User: The target is a DUF4974 domain-containing protein from Parabacteroides, possibly a single domain of it, and the starting binder is a nanobody.

Target sequence: MVFDNDCLADILISMEGRYNMDIECPRQFAASTRLSFTIRQESIEEVMEAMSLIAPIRYEIKKNKVYITPRK

Starting nanobody: QVQLVESGGGSVQAGGSLRLSCAASGNTVRLAAMGWFRQGPGKEREGVASILILDGSTYYTDSVKGRFTISQDNAKNTIYLQMNSLKPEDTAMYFCAGLPRDPDNTKIASMIPYWGRGTQVTVSS

A model of the two together, with the target as the first chain:
């Protein structure tokens, strides 16, 4: 999966399909945040850790759900 | 490959300061982002602060905003975390992380970070 200045909202939809997970994120933050990266064979945890370096997010993974909140 | 080496950890009393350093080395060191994560006793590892190497943008977790400052020295491939007004809840193992950059553009080459070994920070009341 390749993302090139895609909004986080679209990125998260694609990740839900790939990882078969539900991903919750505040709608306004997801729509206003844009990222560029490629997912190859990384795990959901690896991707979320990397996203924490390049975006102001905090996350929690429980079973089949990911909860994303913005850091301020 | 890239190696990350943390230094500057230690023990301090509440209200004190410490400065962490993380030096990146390797044959071709090209990073898109670097930052600090921490893991306290019985807790999951959490992001603390990060910096985008090319444009200097910084991000902080809420609990450290105004107290911690991340900075970079690109000539030394090094980032720093100045930690002021330290609190007991800041006690954790602090890990440096870095994301590789594609050498032909500004994009991230891999979503698997390089990790340092960690440096312990202990804040006593």
């Amino acid at each position: 999966m390749v993302f090139d200045n895609d909004c986080l909202a679209d990125i998260l939809i694609s990740m839900e399909g790939r990882y078969n997970m539900d991903i919750e994120c505040p709608r306004q933050f997801a729509a206003s945040t844009r990222l560029s990266f490629t997912i190859r064979q990384e795990s959901i945890e690896e991707v979320m850790e990397a996203m924490s370096l390049i975006a102001p997010i905090r996350y929690e993974i429980k079973k089949n759900k990911v909860y994303i909140t913005p850091r301020k | 490959q890239v190696q990350l080496v943390e230094s500057g950890g230690g023990s301090v009393q509440a209200g004190g300061s410490l400065r962490l350093s993380c030096a990146a080395s390797g044959n071709t060191v090209r990073l898109a982002a670097m930052g600090w994560f921490r893991q306290g006793p019985g807790k999951e590892r959490e992001g603390v602060a990060s910096i985008l190497i090319l444009d200097g943008s910084t991000y902080y977790t809420d609990s450290v905003k105004g107290r911690f400052t991340i900075s970079q020295d690109n000539a030394k491939n090094t980032i720093y975390l100045q930690m002021n007004s330290l609190k007991p809840e800041d006690t954790a193992m602090y890990f440096c992380a870095g994301l590789p950059r594609d050498p032909d553009n500004t994009k991230i080459a891999s979503m698997i970070p390089y990790w340092g070994r960690g440096t312990q920070v202990t804040v006593s009341s």

The structures and the shifts in binding discussed here are a computational model's forecasts, not laboratory observations.

Numbering nanobody residues sequentially along the chain, the first mutant carries two mutations in CDR1: A to L at position 33 and G to N at position 35. How does it compare with the starting design?

Expert: It comes out far behind in the prediction, so the starting design remains the incumbent. There, A33 lies lightly against the target's helix residues L53 and I54, and G35 just reaches L53. The mutant has no placement the model trusts, so its new contacts can't be read. Both side chains are larger than the ones they replace, and crowding is a plausible reason, though the pair can't be separated.

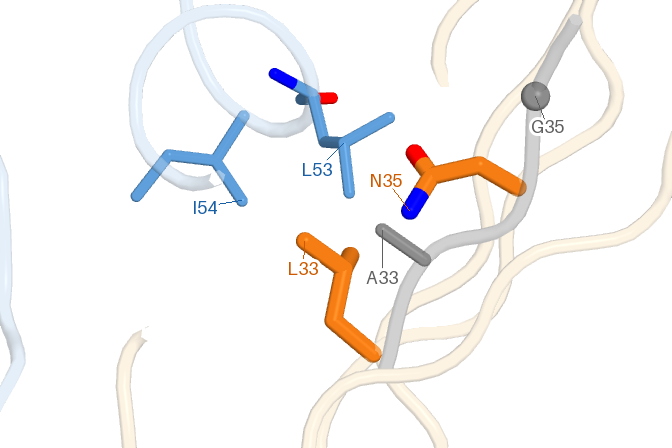
A33L and G35N near target L53 and I54, with the old side chains gray, the new ones orange and the target's residues blue. In every panel, a dashed line is a polar contact in that particular model; the text goes by what most predictions agree on, which may be fewer bonds.

User: Now two mutations in CDR3: P to E at position 100 and A to V at position 109. What happens?

Expert: This mutant comes out ahead in the prediction and becomes the incumbent, so E100 and V109 are carried forward. Position 100 has no steady target contact before or after. At 109, the alanine's backbone hydrogen-bonds to target R40, while the valine's backbone pairs with S36 and T38 on a target strand. Nearby, binder D102 gains a salt bridge with R40, and I108 trades I54 for S36 and T38. Valine suits extended, strand-like backbone, which may favor the new pairing, but P100E can't be ruled out as a contributor.

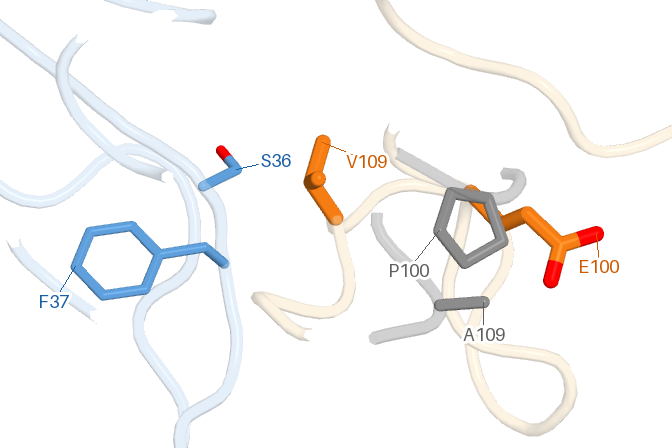
P100E and A109V, with target S36 and F37 drawn.

User: Returning to CDR1, take G to K at position 35, along with K to N at position 107 in CDR3. Does that pair help?

Expert: No, it comes out far behind in the prediction, and the incumbent stays. G35 only grazes target L53, whereas K107 holds a salt bridge with target D4. Neither replacement can be followed, because the model finds no reliable pose. Asparagine is neutral and can't keep that salt bridge, and lysine puts length and charge where there was no side chain; either could contribute.

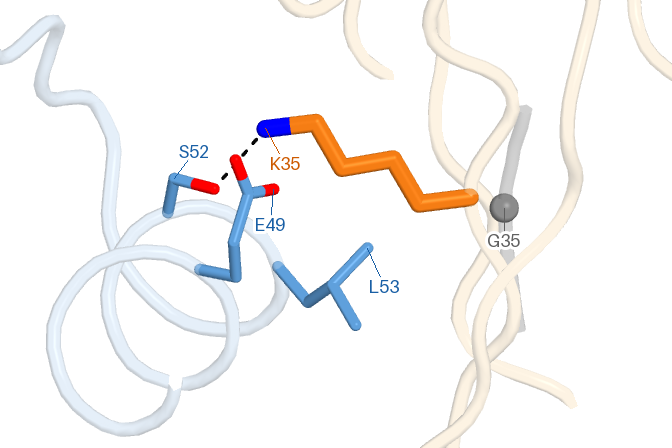
G35K, with target E49, S52 and L53 drawn.

User: What about a single mutation in CDR2, S to H at position 50?

Expert: The prediction puts it far behind the incumbent, which is kept. S50 is small, and its side chain hydrogen-bonds to the backbone of target L53 while resting against that residue. H50 still touches L53, and it hydrogen-bonds to the backbone of S52 and to R71. But its CDR2 neighbors L52 and Y59 both lose their contact with target I54. The bulkier ring probably displaces them, so new polar contacts don't make up for the disturbed apolar ones.

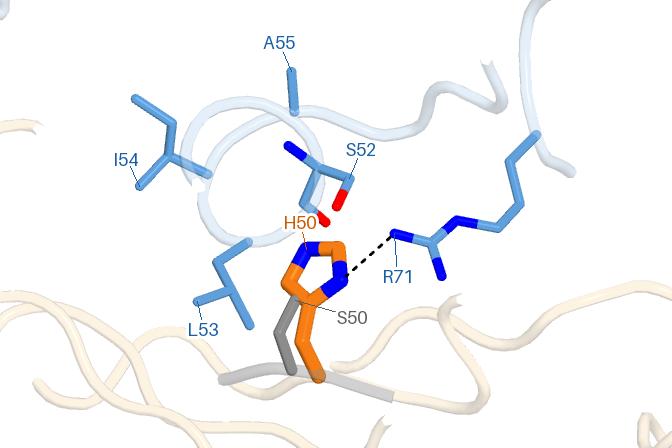
S50H, with target S52, L53, I54, A55 and R71 drawn.

User: And in CDR3, I to T at position 112, on its own?

Expert: That mutant comes out ahead in the prediction and is the new incumbent, adding T112 to E100 and V109. I112 lies against target E42, an awkward partner for a purely greasy side chain. T112 keeps that contact and adds a hydrogen bond to E42. Around it, binder M111 picks up target V47, P113 picks up E46, and D62 settles against K72. As this is the only mutation, the predicted gain belongs to it, and the likely reason is a better match in polarity.

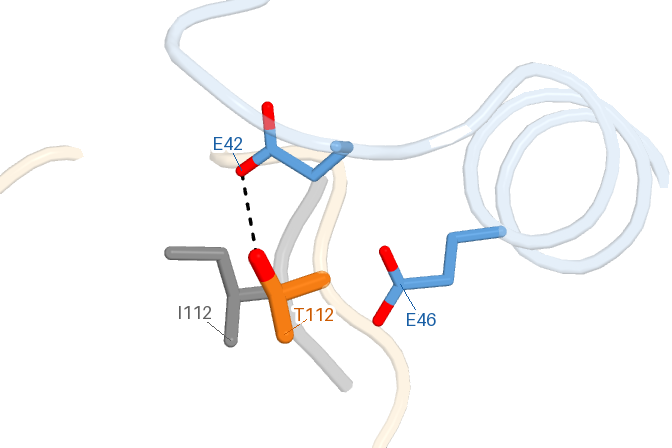
I112T, with target E42 and E46 drawn.

User: Next is T to D at position 106, also in CDR3. Where does it land?

Expert: It comes out behind in the prediction, and the incumbent is unchanged. Neither T106 nor D106 has a steady contact with the target, so any effect must be indirect. Binder D102 and I108 both lose target T38, and D62 loses its packing on K72. In exchange, A33 gains L53, I108 gains I54, and K65 hydrogen-bonds to the backbone of K72. The added negative charge may shift the loop, but the contacts don't settle the matter.

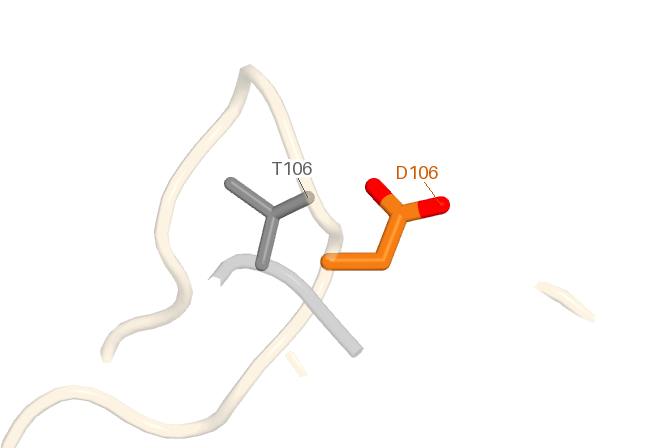
T106D in CDR3, with no target residue close enough to be drawn.

User: Two CDR3 mutations together: L to M at position 99 and T to N at position 112. How do they do?

Expert: They come out far behind in the prediction, so the incumbent holds. M99 keeps L99's contacts with target A50 and L53 and even adds I54. At 112 the picture is worse: T112 hydrogen-bonds to E42 and lies against it, while N112 scarcely reaches it. M111 also loses I54, and P113 swaps E46 for A50. The weakened E42 contact is the clearest loss, though the methionine may matter too.

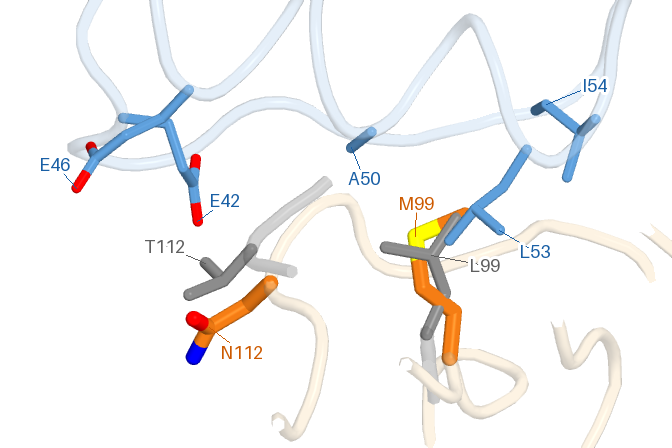
L99M and T112N, with target E42, E46, A50, L53 and I54 drawn.

User: Try Y to I at position 59 in CDR2 with V to H at position 109 in CDR3. Is that any different?

Expert: Hardly: the mutant comes out about level with the incumbent in the prediction and doesn't replace it. Y59 rests on target I54 and P56; I59 keeps both and adds A55. H109 preserves the backbone pairing with S36 and T38, touches I54, and hydrogen-bonds through its side chain to the backbone of S36. Among the neighbors, the binder's framework F37 loses target E49. With the main contacts retained, a level result is unsurprising, and it suggests an aromatic ring isn't essential at 59.

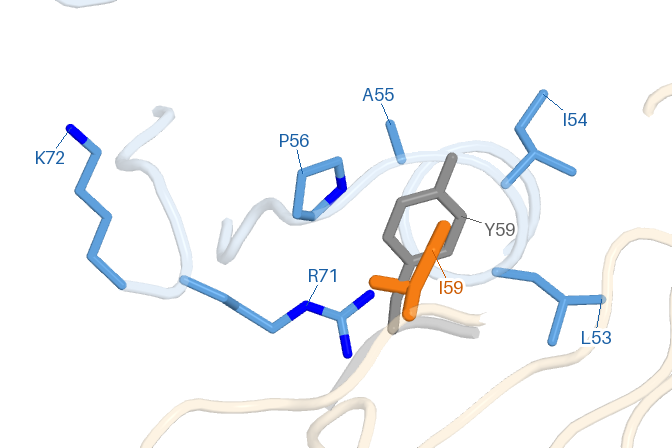
Y59I, with target L53, I54, A55, P56, R71 and K72 drawn.

User: Suppose CDR3 takes A to L at position 97 and D to G at position 102. Better or worse?

Expert: Worse: it comes out behind in the prediction, and the incumbent stays. A97 only brushes target L53, and L97 packs against it properly. D102 rests on T38, but G102 has no side chain and makes no steady contact. M111 also lets go of I54. The extra greasy contact evidently doesn't compensate, and losing D102 may be part of the cost, though the two mutations aren't separated.

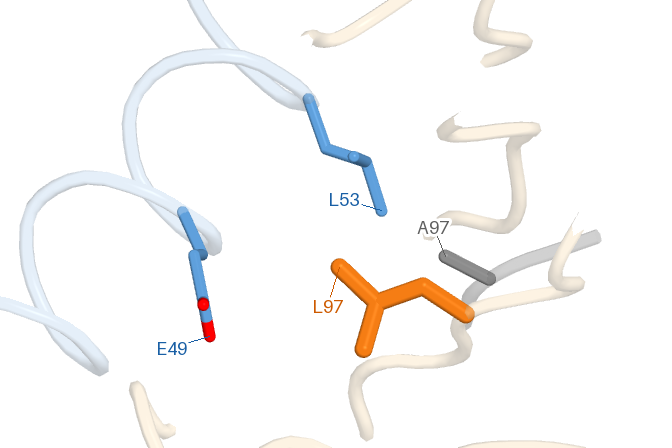
A97L, with target E49 and L53 drawn.

User: Here is H at position 109 again, replacing V, this time with K to S at position 107. Does the partner matter?

Expert: It seems to, since this mutant comes out behind in the prediction and the incumbent is kept. K107 now merely grazes target S36, and S107 touches nothing steadily. H109 no longer pairs with S36 and T38; its backbone bonds to R40 instead. Further away, Y59 loses I54 and D62 loses its hydrogen bond and packing at K72, despite new contacts from A33, I108 and S110. The lost strand pairing is a likely cost, and histidine alone can't explain it, because it kept that pairing beside I59.

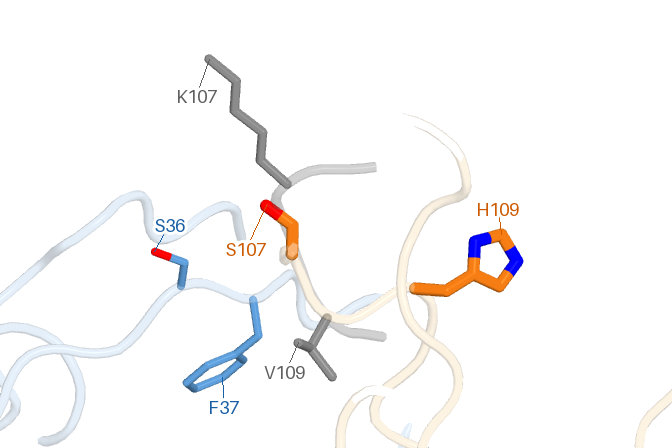
K107S and V109H, with target S36 and F37 drawn.

User: What if L becomes D at position 54 in CDR2 and P becomes L at position 113 in CDR3?

Expert: This one comes out ahead in the prediction and takes over as the incumbent, which now carries E100, V109, T112, D54 and L113. Position 54 has no steady target contact with either residue. P113 rests on target E46, while L113 reaches E49 and A50 on the same helix. M111 also regains E42, and K65 bonds to the backbone of K72. Leucine's larger apolar side chain plausibly suits A50, but L54D could still contribute indirectly.

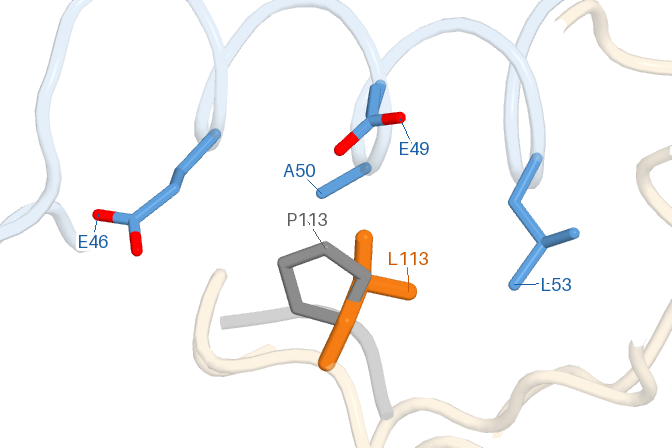
P113L, with target E46, E49, A50 and L53 drawn.

User: Consider D to T at position 55 in CDR2 plus V to P at position 109 in CDR3. What does the model say?

Expert: The mutant comes out far behind in the prediction, leaving the incumbent in place. Position 55 doesn't steadily touch the target either way. P109 packs on target S36 and F37, but its backbone pairs only with T38, where V109 pairs with both S36 and T38. I108 loses T38 too, while gaining D4, and D104 forms a salt bridge with R40. Proline is poorly suited to strand pairing, a likely reason for the drop, though D55T came along with it.

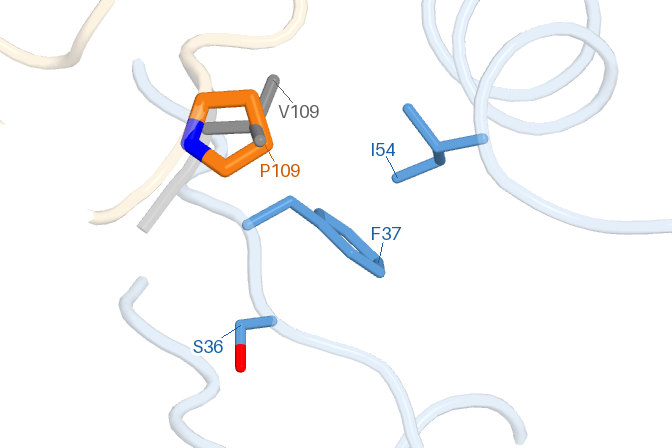
V109P, with target S36, F37 and I54 drawn.

User: How about Y to R at position 59 in CDR2 together with M to I at position 111 in CDR3?

Expert: It falls far behind the incumbent in the prediction, so nothing is carried forward. R59 still packs on target I54 and A55 and hydrogen-bonds to the backbone of I54, but loses P56. I111 keeps F37, E42, V47 and A50 on the target, along with the backbone pairing to T38, and exchanges M51 for I39. So much survives that the contacts don't explain so large a drop. One possibility is that arginine's positive charge is unwelcome near target R71 and K72.

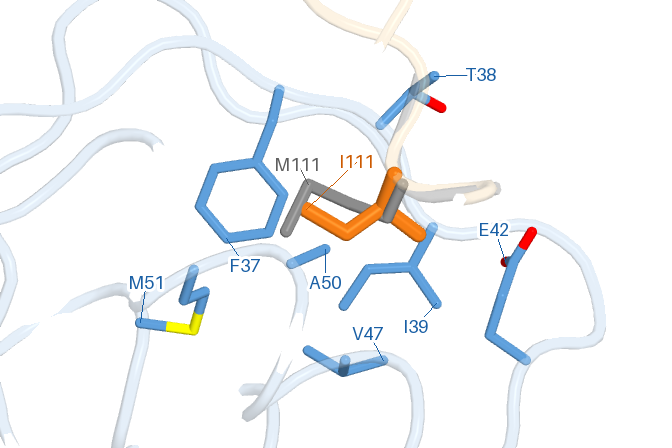
M111I, with target F37, T38, I39, E42, V47, A50 and M51 drawn.

User: Next come V to A at position 109 and T to V at position 112, both in CDR3. Does the interface tolerate them?

Expert: Not according to the prediction, where the mutant comes out far behind and the incumbent stands. A109 pairs through its backbone with target T38 but no longer with S36. V112 barely meets E42, whereas T112 hydrogen-bonds to it. L99 loses L53, I108 loses T38 and M111 loses M51, against one new salt bridge from D104 to R40. Valine's side chain can't hydrogen-bond, a probable part of the cost, but the mutations share the blame.

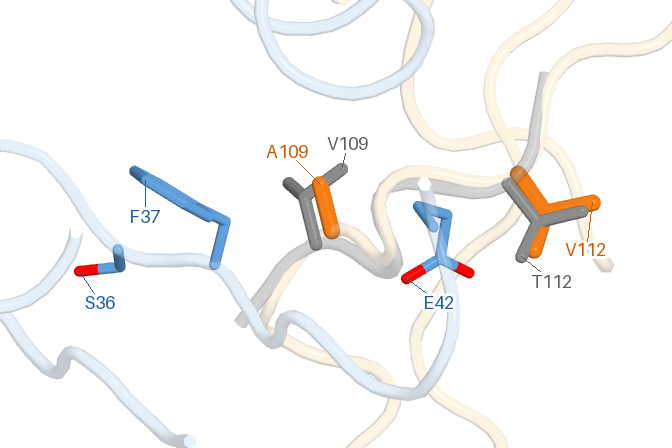
V109A and T112V, with target S36, F37 and E42 drawn.

User: And I to L at position 108 with L to T at position 113?

Expert: That comes out roughly level with the incumbent in the prediction, so the incumbent remains. L108 keeps I108's contacts with target S36, F37 and T38 and adds D4. T113 barely touches A50, where L113 packs on both E49 and A50, and M111 loses M51. Meanwhile D102 hydrogen-bonds to T38 and D104 forms a salt bridge with R40. Perhaps these gains offset the smaller side chain's losses at 113.

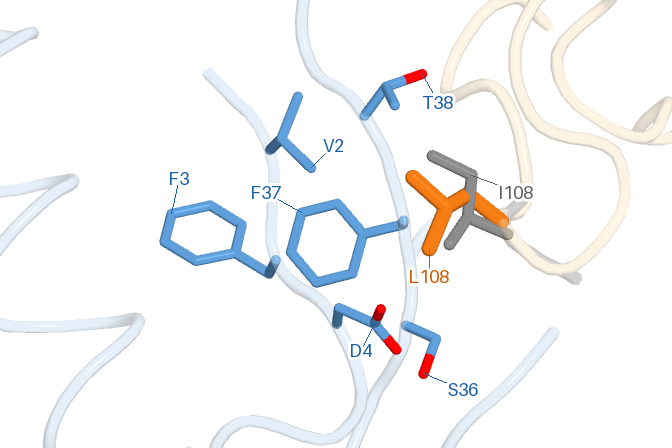
I108L, with target V2, F3, D4, S36, F37 and T38 drawn.

User: Position 35 in CDR1 comes up again, G to D this time, with S to G at position 110 in CDR3. What is the result?

Expert: The mutant comes out far behind in the prediction, and the incumbent is kept. G35 lightly touches target L53, and S110 lightly touches T38. The model can't place the mutant with any confidence, so the new contacts are unknown. Aspartate brings both size and charge to a spot occupied by glycine, which may be the trouble, but S110G isn't cleared.

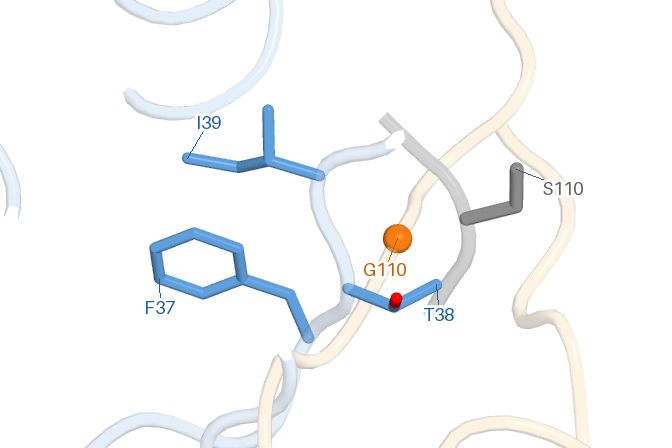
S110G, with target F37, T38 and I39 drawn.

User: Now a lone CDR2 mutation, L to N at position 52.

Expert: It comes out behind in the prediction, and the incumbent stays. L52 packs on target I54, one greasy side chain against another. N52 makes no steady contact, and M111 loses E42 as well. Here the mutation stands alone, so the predicted loss is its own; a polar side chain is probably a poor partner for I54.

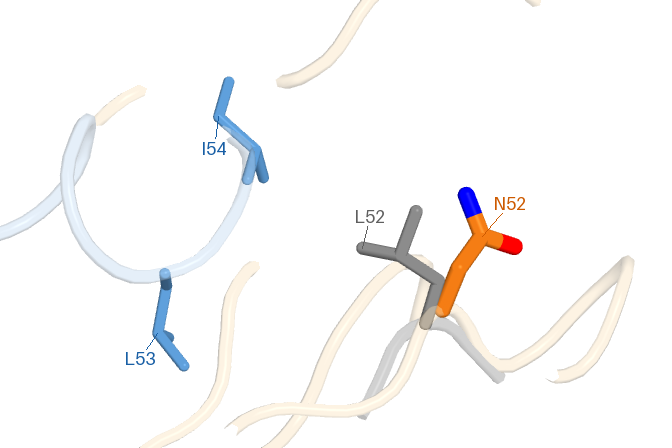
L52N, with target L53 and I54 drawn.

User: What about P at position 109 in place of V once more, now with D to S at position 55?

Expert: Again the mutant comes out far behind in the prediction, and the incumbent is unchanged. S55, like D55, has no steady target contact. P109 packs on target F37 and pairs with T38, but the backbone link to S36 is gone, and I108 loses T38. D104's salt bridge with R40 doesn't rescue it. Proline's poor fit to strand pairing remains the likely reason, although position 55 changed in both proline mutants.

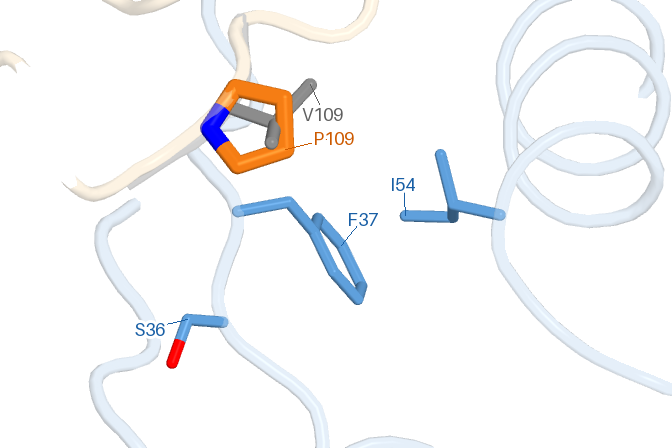
V109P, with target S36, F37 and I54 drawn.

User: Then S to W at position 50 in CDR2, with D to Q at position 102 in CDR3?

Expert: This pair comes out far behind in the prediction and doesn't displace the incumbent. S50 hydrogen-bonds to the backbone of target L53; W50 packs on E49 and L53 without that bond. Y59 loses I54, A55 and P56 together. Q102 gives up D102's packing on T38 and its salt bridge with R40, while V109 gains I54. Tryptophan's bulk may push Y59 away, and neutral glutamine can't replace the salt bridge, so both may count.

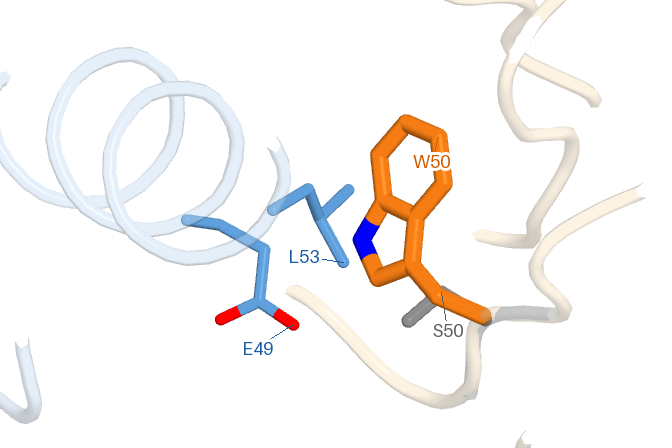
S50W, with target E49 and L53 drawn.

User: Which design is the overall best, and what does it say about this target?

Expert: The best is the mutant carrying P100E, A109V, I112T, L54D and P113L, predicted to be far ahead of the starting design.

Best design: QVQLVESGGGSVQAGGSLRLSCAASGNTVRLAAMGWFRQGPGKEREGVASILIDDGSTYYTDSVKGRFTISQDNAKNTIYLQMNSLKPEDTAMYFCAGLERDPDNTKIVSMTLYWGRGTQVTVSS

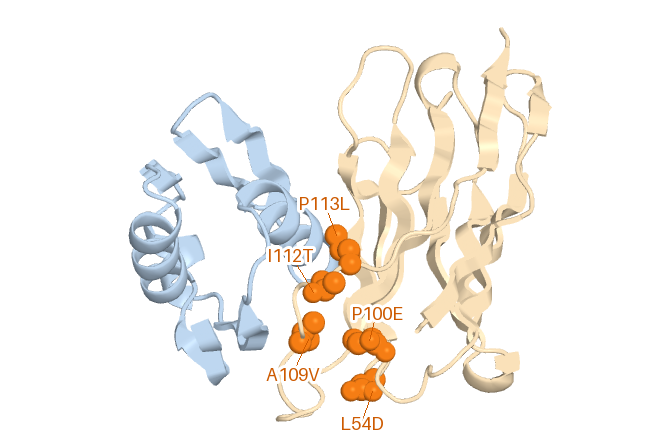
The whole complex, target pale blue and binder pale orange, with the side chains that differ from the start as orange spheres.

The predictions favor a binder that does two things: pair with the target's strand through CDR3, and cover its helix with fitted, mostly apolar side chains. V109 pairs with S36 and T38, M111 pairs with T38 and fills the space around F37, V47, A50 and M51, and I108 lies along the same strand. Proline at 109 is best avoided, and alanine looks weaker there; histidine's result depends on its partner.

At 112, a small side chain that hydrogen-bonds to target E42 is favored. Threonine beats isoleucine on its own, while asparagine and valine fared badly in company. At 113, leucine reaches E49 and A50, though its advantage is shared with L54D, and threonine came out level alongside I108L.

In CDR2, the predictions favor a small, polar residue at 50, since histidine alone was costly, and an apolar one at 52 to meet I54. Position 59 accepts tyrosine or isoleucine; arginine is doubtful. D102, facing T38 and R40, seems worth keeping, but it was only ever changed with a partner. Glycine at 35 also looks best left alone: asparagine, lysine and aspartate all came with a lost pose, each time beside another mutation.